Engineer: An exposed tryptophan sits just before the active-site cysteines of bacterial thioredoxin 1, the target of this antibody Fv.

The target is: MSYTSRYTPETLSRDELDQSTGPKVIEFGTNWCGICQGAQADIKAAMDNHPDVPHVKVEDGKGRRLGRTFGVKLWPTLIFLKDSKEIARVVRPEGSSDIEDALLKIH

The starting Fv is: VH: QVQLVQSGAEVKKPGASVKVSCKASGYTFTDYIMHWVRQAPGQGLEWMGRIDPDYGDTKYAPRLQDRVTMTRDTSTSTVYMELSSLRSEDTAVYYCAREYDQLSMEYWGQGTTVTVSS VL: DVVMTQSPLSLPVTLGQPASISCKSSQSFNTIFNSGQLHWFQQRPGQSPRRLIYKVSDRDSGVPDRFSGSGSGTDFTLKISRVEAEDVGVYYCMQYLQEPFTFGQGTRLEIK

Computed backbone of the complex, before any changes:
């Protein structure tokens, strides 16, 4: 399965996420965001070490609600969920180690 | 209407500290990142750092990280920038600037002149 | 840190003539994903900076259409098709590619 750097419009509501189970990573950003693009290699490296954790890339910004329900202000922001509960978040990662540390908390 | 009103000019001696305020109005204070940028006389612009006024989270430029502190008071919609161990090269105009949707600094304060002289 | 290099640093222009300001980045903006967060600011004498153009080419509200931005990769340009007296000031490019954010040295535009 090939990695993609592309963010897409949300397909799940916050209520639907609040009913989900297991580990999950929700990544908020935009396709035109330079910092998002610069972070993709580190995000990919960390997520490749955890292929069993779902990773959803969701567009945020004007007219988008899901990121706002998590209080997202900076891109990229990764939200690490376990059984619908936010366990950790990483804002504008500068390497893969913080992402890997957060992934270990939700397994 | 978005307004960023900064505190008045300051004159300081080397080794002292300065704290500049930036009062925001015309928008929901906690929804937007605030930046600080400075400009030495006759020089260009230098990014100092940013604060998320909702949580108080900060990121500072590495060159200033050990001397700068940014805080906020949500009850007065005010952001503060404190620079310690002042040197003559810290003489500059200090600006606060609000970011919108990660498109950089859309609205700027009027600037605060800080003069460091022996 | 990403280094932004502007040229010229001083730009005397006759009223009504075009002006062009170059900005070069030490790191490439990834234009394949259309992610060029290269911004231009204008600082008139005695005033705070004002954002002029964002994302390479998008004009801010109230910016006249004689201002245009272009470029990709490492090379970006701000153009003024016909310089007016109120255009006097210093122009800065800024990269929003990575923190710490950095500005070019500035280009001082003057009427000669």
């Amino acid at each position: 399965m090939s990695y993609t750097s592309r963010y897409t419009p949300e397909t799940l509501s916050r209520d639907e996420l609040d009913q989900s189970t297991g580990p999950k990573v929700i990544e908020f950003g935009t396709n035109w965001c330079g910092i998002c693009q610069g972070a993709q290699a580190d995000i990919k490296a960390a997520m490749d070490n955890h292929p069993d954790v779902p990773h959803v890339k969701v567009e945020d910004g004007k007219g988008r609600r899901l990121g706002r329900t998590f209080g997202v202000k900076l891109w990229p922001t990764l939200i690490f969920l376990k059984d619908s509960k936010e366990i950790a978040r990483v804002v504008r990662p500068e390497g893969s180690s913080d992402i890997e540390d957060a992934l270990l908390k939700i397994h | 209407q978005v307004q960023l009103v900064q505190s008045g000019a300051e004159v300081k001696k080397p080794g002292a500290s300065v704290k500049v305020s930036c009062k925001a109005s015309g928008y929901t204070f906690t929804d937007y990142i605030m930046h600080w940028v400075r400009q030495a006389p006759g020089q260009g612009l230098e990014w100092m750092g940013r604060i998320d006024p909702d949580y108080g989270d900060t990121k500072y430029a590495p060159r200033l990280q050990d001397r700068v502190t940014m805080t906020r008071d949500t009850s007065t919609s005010t952001v503060y920038m404190e620079l310690s161990s002042l040197r003559s090269e810290d003489t500059a105009v200090y600006y606060c600037a609000r970011e919108y949707d990660q498109l950089s600094m859309e609205y700027w304060g009027q600037g605060t002149t800080v003069t460091v002289s022996s | 840190d990403v280094v932004m290099t502007q040229s010229p640093l001083s730009l005397p222009v006759t009223l009504g003539q075009p002006a062009s300001i170059s900005c070069k980045s030490s790191q490439s903006f990834n234009t394949i994903f259309n992610s060029g967060q290269l911004h231009w600011f204008q600082q008139r004498p005695g005033q705070s900076p004002r954002r002029l153009i964002y994302k390479v080419s998008d004009r801010d509200s109230g910016v006249p259409d004689r201002f245009s931005g272009s470029g990709s990769g490492t090379d970006f340009t701000l153009k003024i098709s016909r310089v007016e007296a109120e255009d006097v000031g210093v122009y800065y490019c800024m990269q929003y590619l990575q923190e710490p954010f950095t500005f070019g040295q500035g280009t001082r535009l003057e009427i000669k």

How do they meet?

Analyst: Target Trp32 lies against Leu103 of the heavy chain, HC, and Ser35, Gln37 and Lys55 of the light chain, LC. Acidic binder residues pair with target Lys73 and Arg92. Numbering is sequential along each chain, and the parent means the best design so far. All structures and binding outcomes here are computational estimates, and none has been measured.

Engineer: Would LC p.Leu97Ser be preferred over the parent?

Analyst: No, the parent is predicted to bind far better. This CDR-L3 leucine rests against target Gly34, and with serine no reliable pose emerges. The position may need nonpolar bulk.

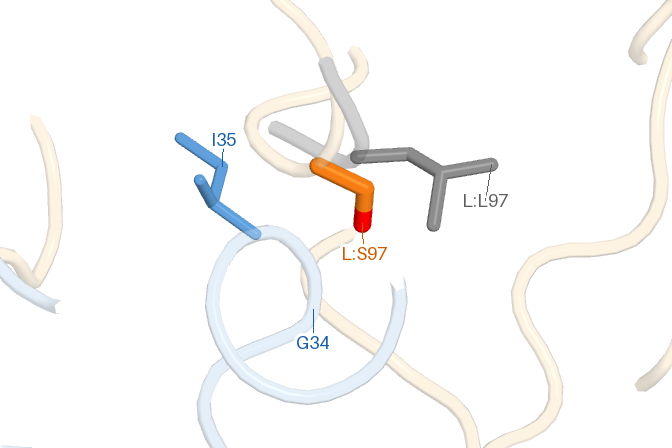
LC p.Leu97Ser beside target Gly34 and Ile35, with the old side chain gray, the new one orange and target residues blue. Only one of the repeated predictions is pictured each time, with dashes for its possible hydrogen bonds; some don't hold up in repeat predictions, and the text doesn't count them.

Engineer: Would HC p.Ile33Val and p.Arg50Lys with LC p.Ser35Pro and p.Phe101Gln help or hurt?

Analyst: Hurt, badly, in the prediction. In the parent, HC Ile33 and Arg50 meet target Leu74, while LC Ser35 and Phe101 meet target Trp32 and Ile35 respectively. The variant cannot be placed confidently, and no single mutation can be blamed.

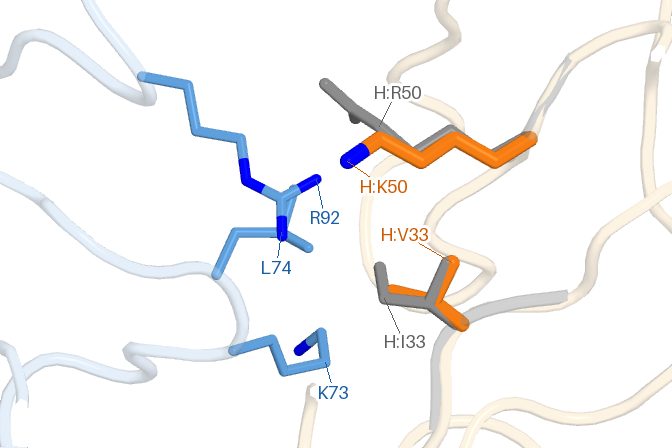
HC p.Arg50Lys and p.Ile33Val laid onto the parent's pose, near target Lys73, Leu74 and Arg92.

Engineer: Do HC p.Tyr32Gln, p.Asp52Gln and p.Gln102Met with LC p.Lys55Ile improve complementarity?

Analyst: No, predicted binding worsens sharply, leaving no dependable pose. HC Asp52 normally forms a salt bridge with target Lys73, which HC Tyr32 grazes. HC Gln102 hydrogen-bonds to target Arg92 and the backbone of Lys73 and Trp75, and LC Lys55 contacts target Trp32. Losing the polar bonds could plausibly matter.

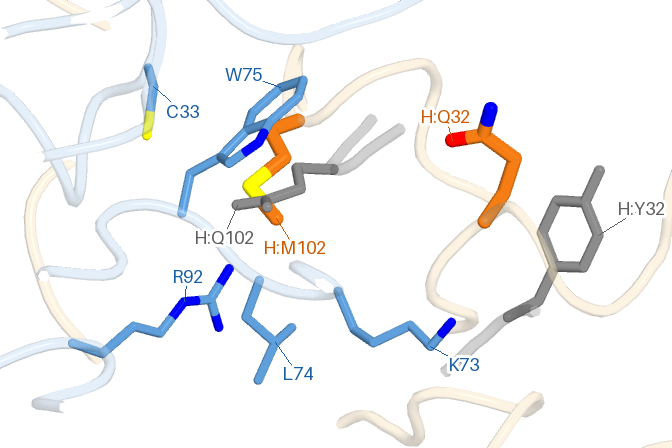
HC p.Gln102Met and p.Tyr32Gln with target Lys73, Trp75 and Arg92.

Engineer: Would you expect HC p.Asp31Tyr to help engagement?

Analyst: No, it is expected to hinder it greatly. This CDR-H1 aspartate only brushes target Lys73, so the contacts don't explain why the variant lacks a convincing pose.

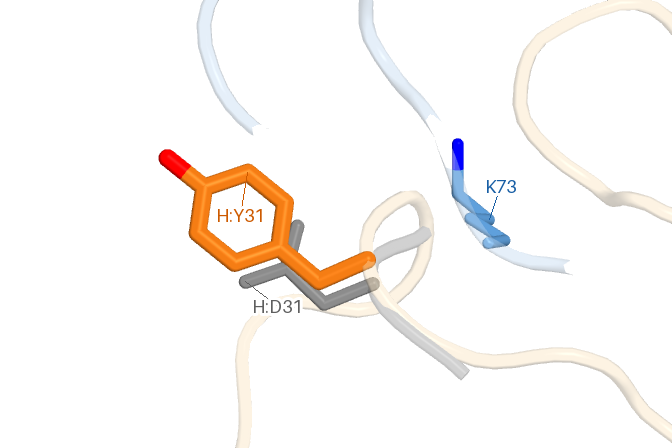
HC p.Asp31Tyr near target Lys73.

Engineer: Would you keep or drop HC p.Ile33Pro with p.Asp52Ser?

Analyst: Drop it; modelled binding suffers heavily and placement becomes uncertain. HC Ile33 lies against target Lys73 and Leu74, and HC Asp52 pairs with that lysine. Serine lacks the charge and proline might distort CDR-H1, but the effects cannot be separated.

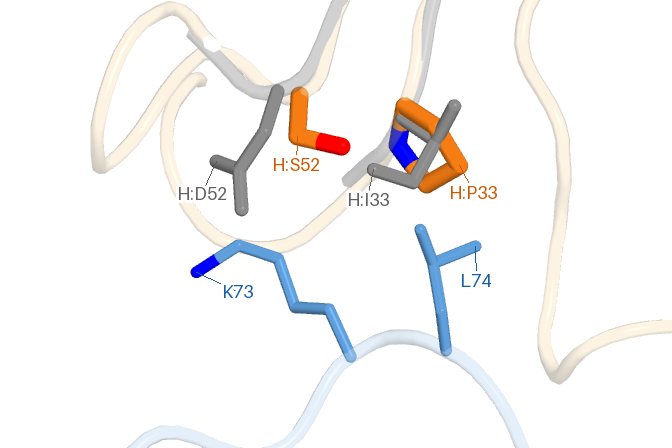
HC p.Ile33Pro and p.Asp52Ser laid onto the parent's pose, beside target Lys73 and Leu74.

Engineer: Would LC p.Phe33Glu be preferred over the parent?

Analyst: Yes, it is predicted to bind far better and becomes the parent. The CDR-L1 phenylalanine leans on target Gln37, whereas glutamate contacts target Asn31 and Trp32, with a backbone-to-backbone hydrogen bond to that asparagine. LC Thr31 now reaches target Trp32, and LC Ile32 reaches target Ser5 and Arg6. The loop seems to settle differently, which may outweigh the like charge of nearby target Glu59.

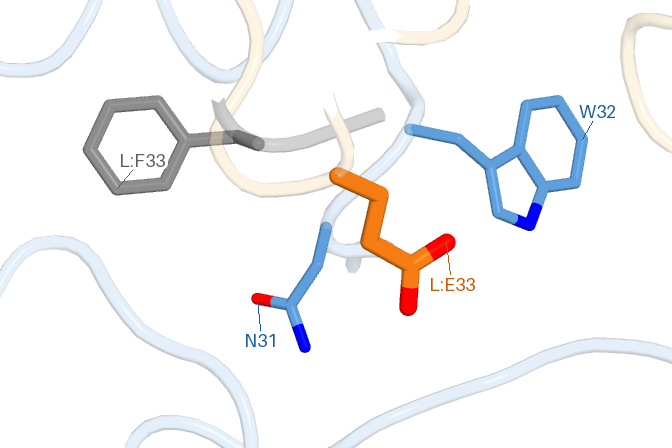
LC p.Phe33Glu beside target Asn31 and Trp32, with the old binder laid onto the new pose.

Engineer: Would LC p.Asn34Leu help or hurt?

Analyst: Hurt, according to the prediction. Asparagine has no steady contact, while leucine meets target Trp32, Cys33 and Gln37. LC Glu33 gains a salt bridge to target Arg6, and LC Leu97 a backbone bond to target Ile35. However, HC Gln102 leaves target Leu74, and LC Thr31 and Ile32 leave target Trp32 and Ser5 respectively, perhaps costing more than is gained.

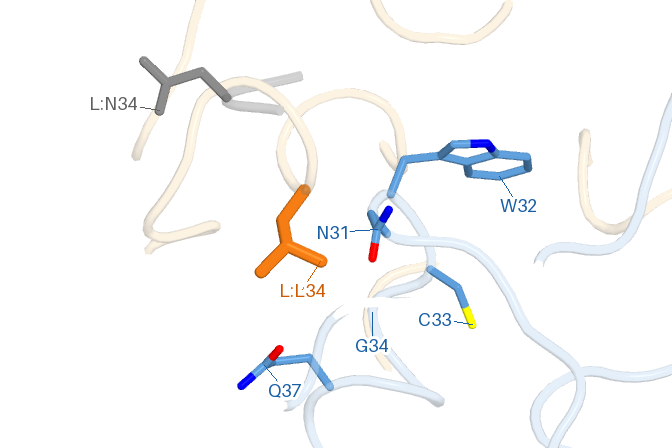
LC p.Asn34Leu near target Trp32, Cys33 and Gln37, with the old binder laid onto the new pose.

Engineer: Does LC p.Gly36Lys improve complementarity?

Analyst: No, computed binding worsens. Glycine makes no lasting contact, and lysine only skims target Trp32. LC Ile32 and Glu33 gain backbone hydrogen bonds with target Gln37, and the glutamate pairs with target Arg6. The cost may come from LC Thr31 losing target Trp32 and LC Ile32 losing target Ser5 and Arg6.

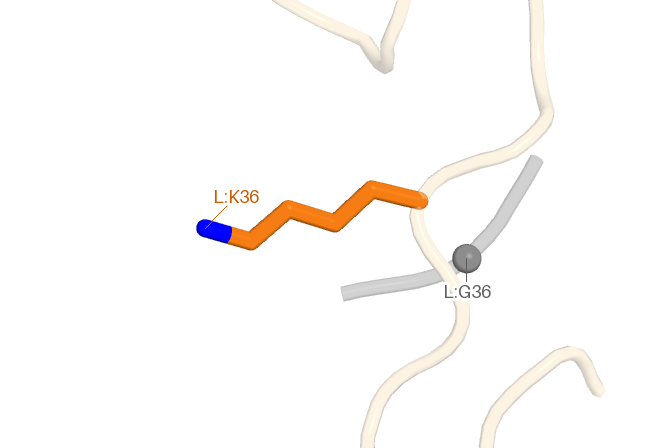
LC p.Gly36Lys, with no target residue close enough to draw.

Engineer: Would you expect LC p.Ile32Pro to help?

Analyst: No, predicted engagement falls steeply. Isoleucine touches target Ser5, Arg6, Asn31 and Gln37, while proline holds none of them. Both LC residues 32 and 33 lose their backbone bonds to target Asn31, possibly because proline restricts the loop and lacks an amide hydrogen.

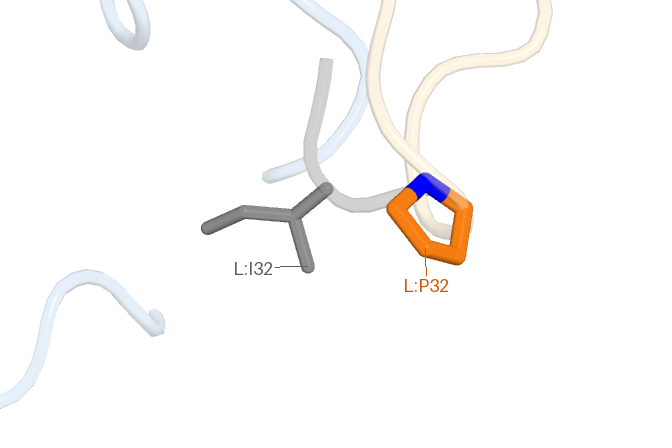
LC p.Ile32Pro, with the old binder laid onto the new pose and no target residue near enough to draw.

Engineer: Would you keep HC p.Gln102Asp with LC p.Gln37Ile, p.Lys55Leu and p.Gln98Leu?

Analyst: Drop it; predicted binding suffers greatly, with no trustworthy pose. The set alters HC Gln102's hydrogen-bonding group, both LC Gln37 and Lys55 against target Trp32, and LC Gln98, which grazes target Ile35. Isoleucine also cannot reproduce LC Gln37's bond to the backbone of target Gly34. Their shares are unknown.

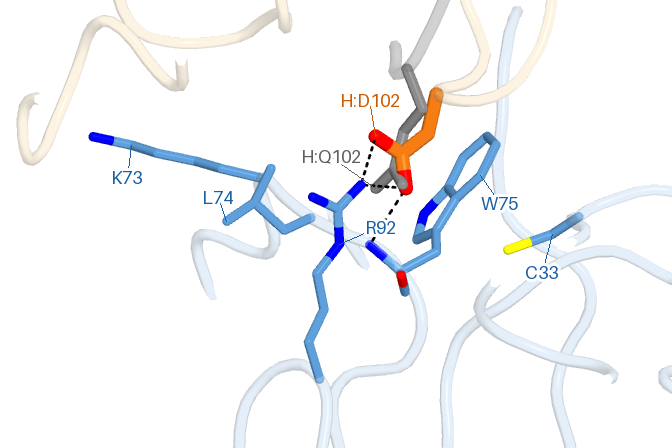
HC p.Gln102Asp among target Lys73, Leu74, Trp75 and Arg92.

Engineer: Would HC p.Ser104Ala with LC p.Asn34Leu, p.Gly36Lys and p.Gln37Asn be preferred over the parent?

Analyst: Yes, it is modelled to bind better, and all four carry forward. LC Asn37 bonds to the backbone of target Trp32, where glutamine reaches that of Gly34. LC Leu34 meets target Trp32 and Gln37, LC Lys36 skims the tryptophan, and HC residue 104 has no steady contact either way. LC Leu97 gains a backbone bond to target Ile35, while the contacts lost with LC Leu34 alone go again. Since LC Leu34 and Lys36 each hurt singly, their effect appears to depend on context.

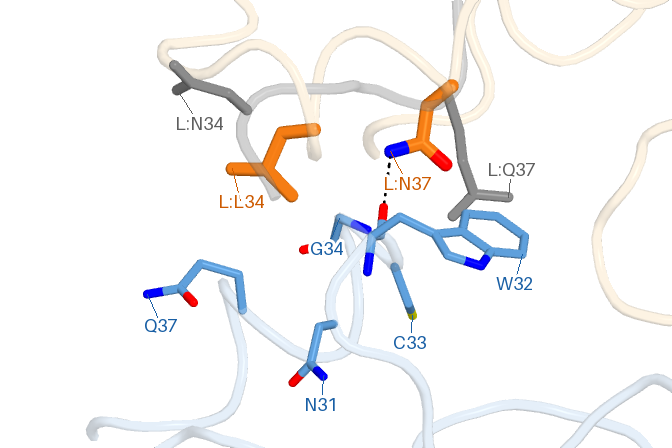
LC p.Gln37Asn and p.Asn34Leu with target Trp32, Gly34 and Gln37.

Engineer: Would HC p.Asp54Asn and p.Leu103Arg with LC p.Leu34Asp and p.Phe101His help or hurt?

Analyst: Hurt, severely, and the predicted complex is unreliable. Both leucines flank target Trp32, whose ring may tolerate these charged replacements poorly. HC Asp54's salt bridge to target Lys73 and LC Phe101's contact with target Ile35 are also at stake, so the cause stays open.

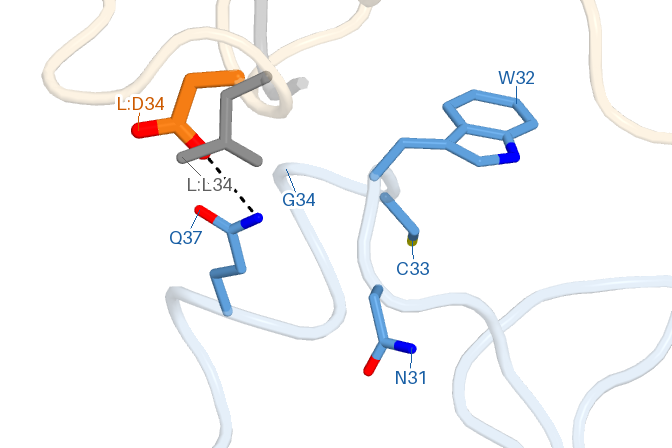
LC p.Leu34Asp near target Trp32 and Gln37.

Engineer: Does HC p.Tyr55Lys with LC p.Asn37His improve the fit?

Analyst: No, computed binding is far worse, without a credible pose. HC Tyr55 only brushes target Phe70, Lys73 and Arg89. Bulkier histidine might disrupt LC Asn37's bond to the target Trp32 backbone, though either mutation could be responsible.

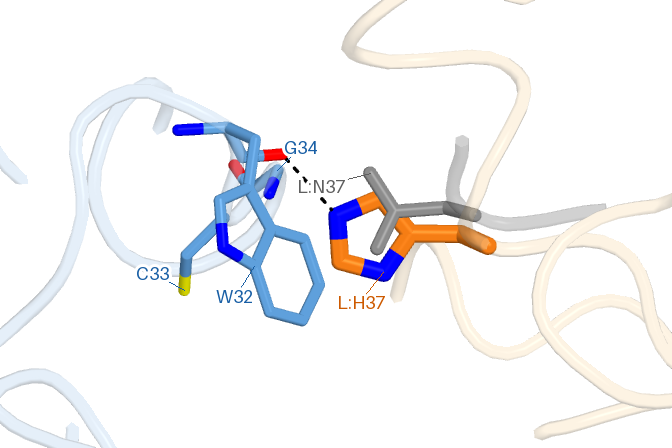
LC p.Asn37His beside target Trp32, Cys33 and Gly34.

Engineer: Would you expect HC p.Gln102Leu to help?

Analyst: No, it is expected to hinder engagement greatly. This CDR-H3 glutamine lies against target Trp75 and hydrogen-bonds to its backbone and to target Arg92. Leucine's side chain can make neither bond and yields no settled pose, suggesting that the amide matters.

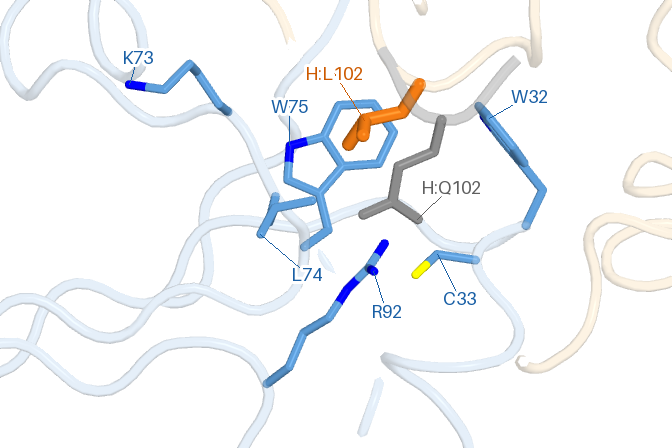
HC p.Gln102Leu with target Trp32, Trp75 and Arg92.

Engineer: Would you keep or drop LC p.Gln98Lys with p.Phe101Leu?

Analyst: Keep it; predicted binding improves, making this the parent. Lysine grazes target Ile35 just as glutamine does, and leucine gives up phenylalanine's contact with that residue. The contacts don't explain the gain, and neither mutation can take sole credit.

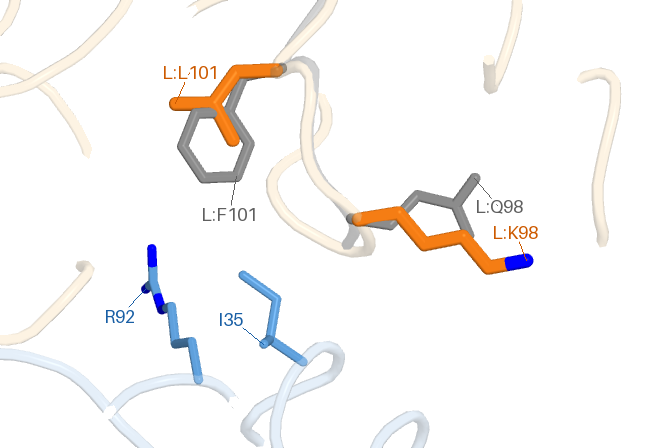
LC p.Phe101Leu and p.Gln98Lys near target Ile35 and Arg92.

Engineer: Would LC p.Leu97Phe be preferred?

Analyst: No; predicted binding is about the same, so leucine stays. Phenylalanine adds contact with target Gly34 and keeps the backbone bond to target Ile35. Either large nonpolar side chain seems adequate.

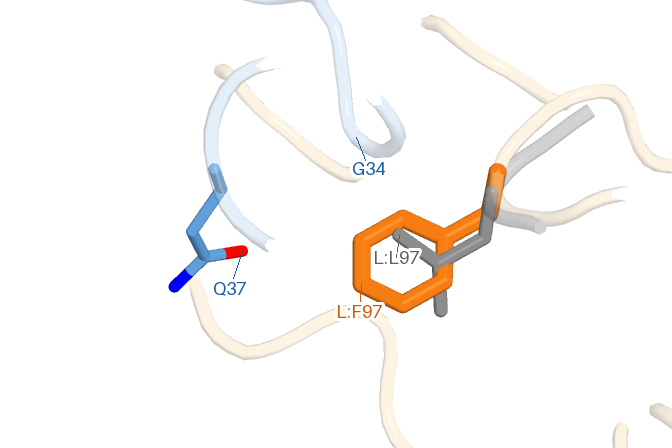
LC p.Leu97Phe beside target Gly34 and Gln37.

Engineer: Would LC p.Val56Leu help or hurt?

Analyst: Neither, really, in the prediction, so the parent stands. Neither residue at this CDR-L2 position steadily touches the target, although LC Leu34 loses contact with target Trp32.

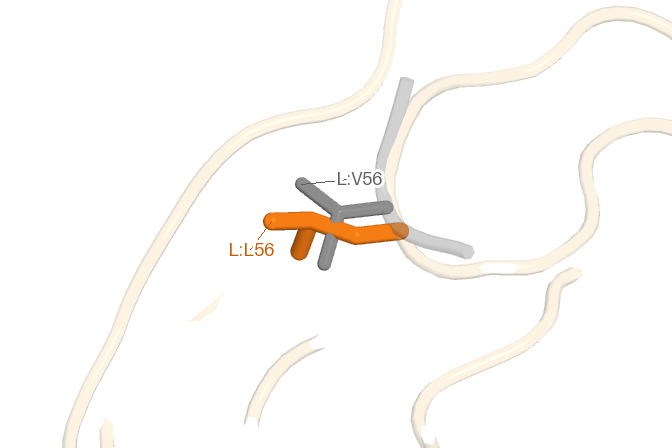
LC p.Val56Leu, with no target residue within drawing distance.

Engineer: Which design comes out best overall?

Analyst: The one carrying HC p.Ser104Ala and LC p.Phe33Glu, p.Asn34Leu, p.Gly36Lys, p.Gln37Asn, p.Gln98Lys and p.Phe101Leu. Its interface is confidently modelled, and it is predicted to bind far better than the start.

Its sequence is: VH: QVQLVQSGAEVKKPGASVKVSCKASGYTFTDYIMHWVRQAPGQGLEWMGRIDPDYGDTKYAPRLQDRVTMTRDTSTSTVYMELSSLRSEDTAVYYCAREYDQLAMEYWGQGTTVTVSS VL: DVVMTQSPLSLPVTLGQPASISCKSSQSFNTIELSKNLHWFQQRPGQSPRRLIYKVSDRDSGVPDRFSGSGSGTDFTLKISRVEAEDVGVYYCMQYLKEPLTFGQGTRLEIK

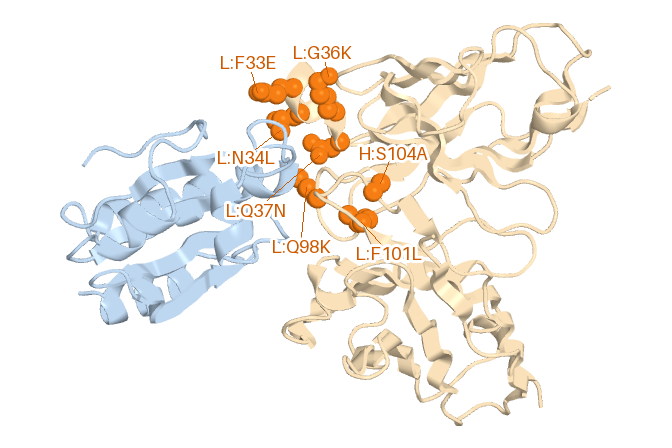
The whole final complex, with the target pale blue, the binder pale orange and side chains differing from the start as orange spheres.

Engineer: What does this target want from a binder?

Analyst: The predictions favor surrounding target Trp32 with HC Leu103 and LC Leu34 and Lys55, plus a small amide, LC Asn37, bonding to its backbone. LC Leu34 is favored only alongside its companion mutations. At LC position 33 they prefer glutamate, which ends up paired with target Arg6, and at LC position 97 a large nonpolar residue.

They also favor the amide of HC Gln102 between target Trp75 and Arg92. The best model matches charges around it: HC Asp52 and Asp54 with target Lys73, HC Asp101 with target Arg68, LC Glu99 with target Arg92, and HC Lys59 with target Glu94. HC Ile33 and LC Tyr96 cover target Leu74 and Ile35 respectively.

The predictions argue against LC Pro32, LC Ser97, HC Tyr31 and HC Leu102. More tentatively, since the evidence comes from combined mutations, they discourage removing the acids beside target Lys73 or replacing the leucines around target Trp32 with charged residues.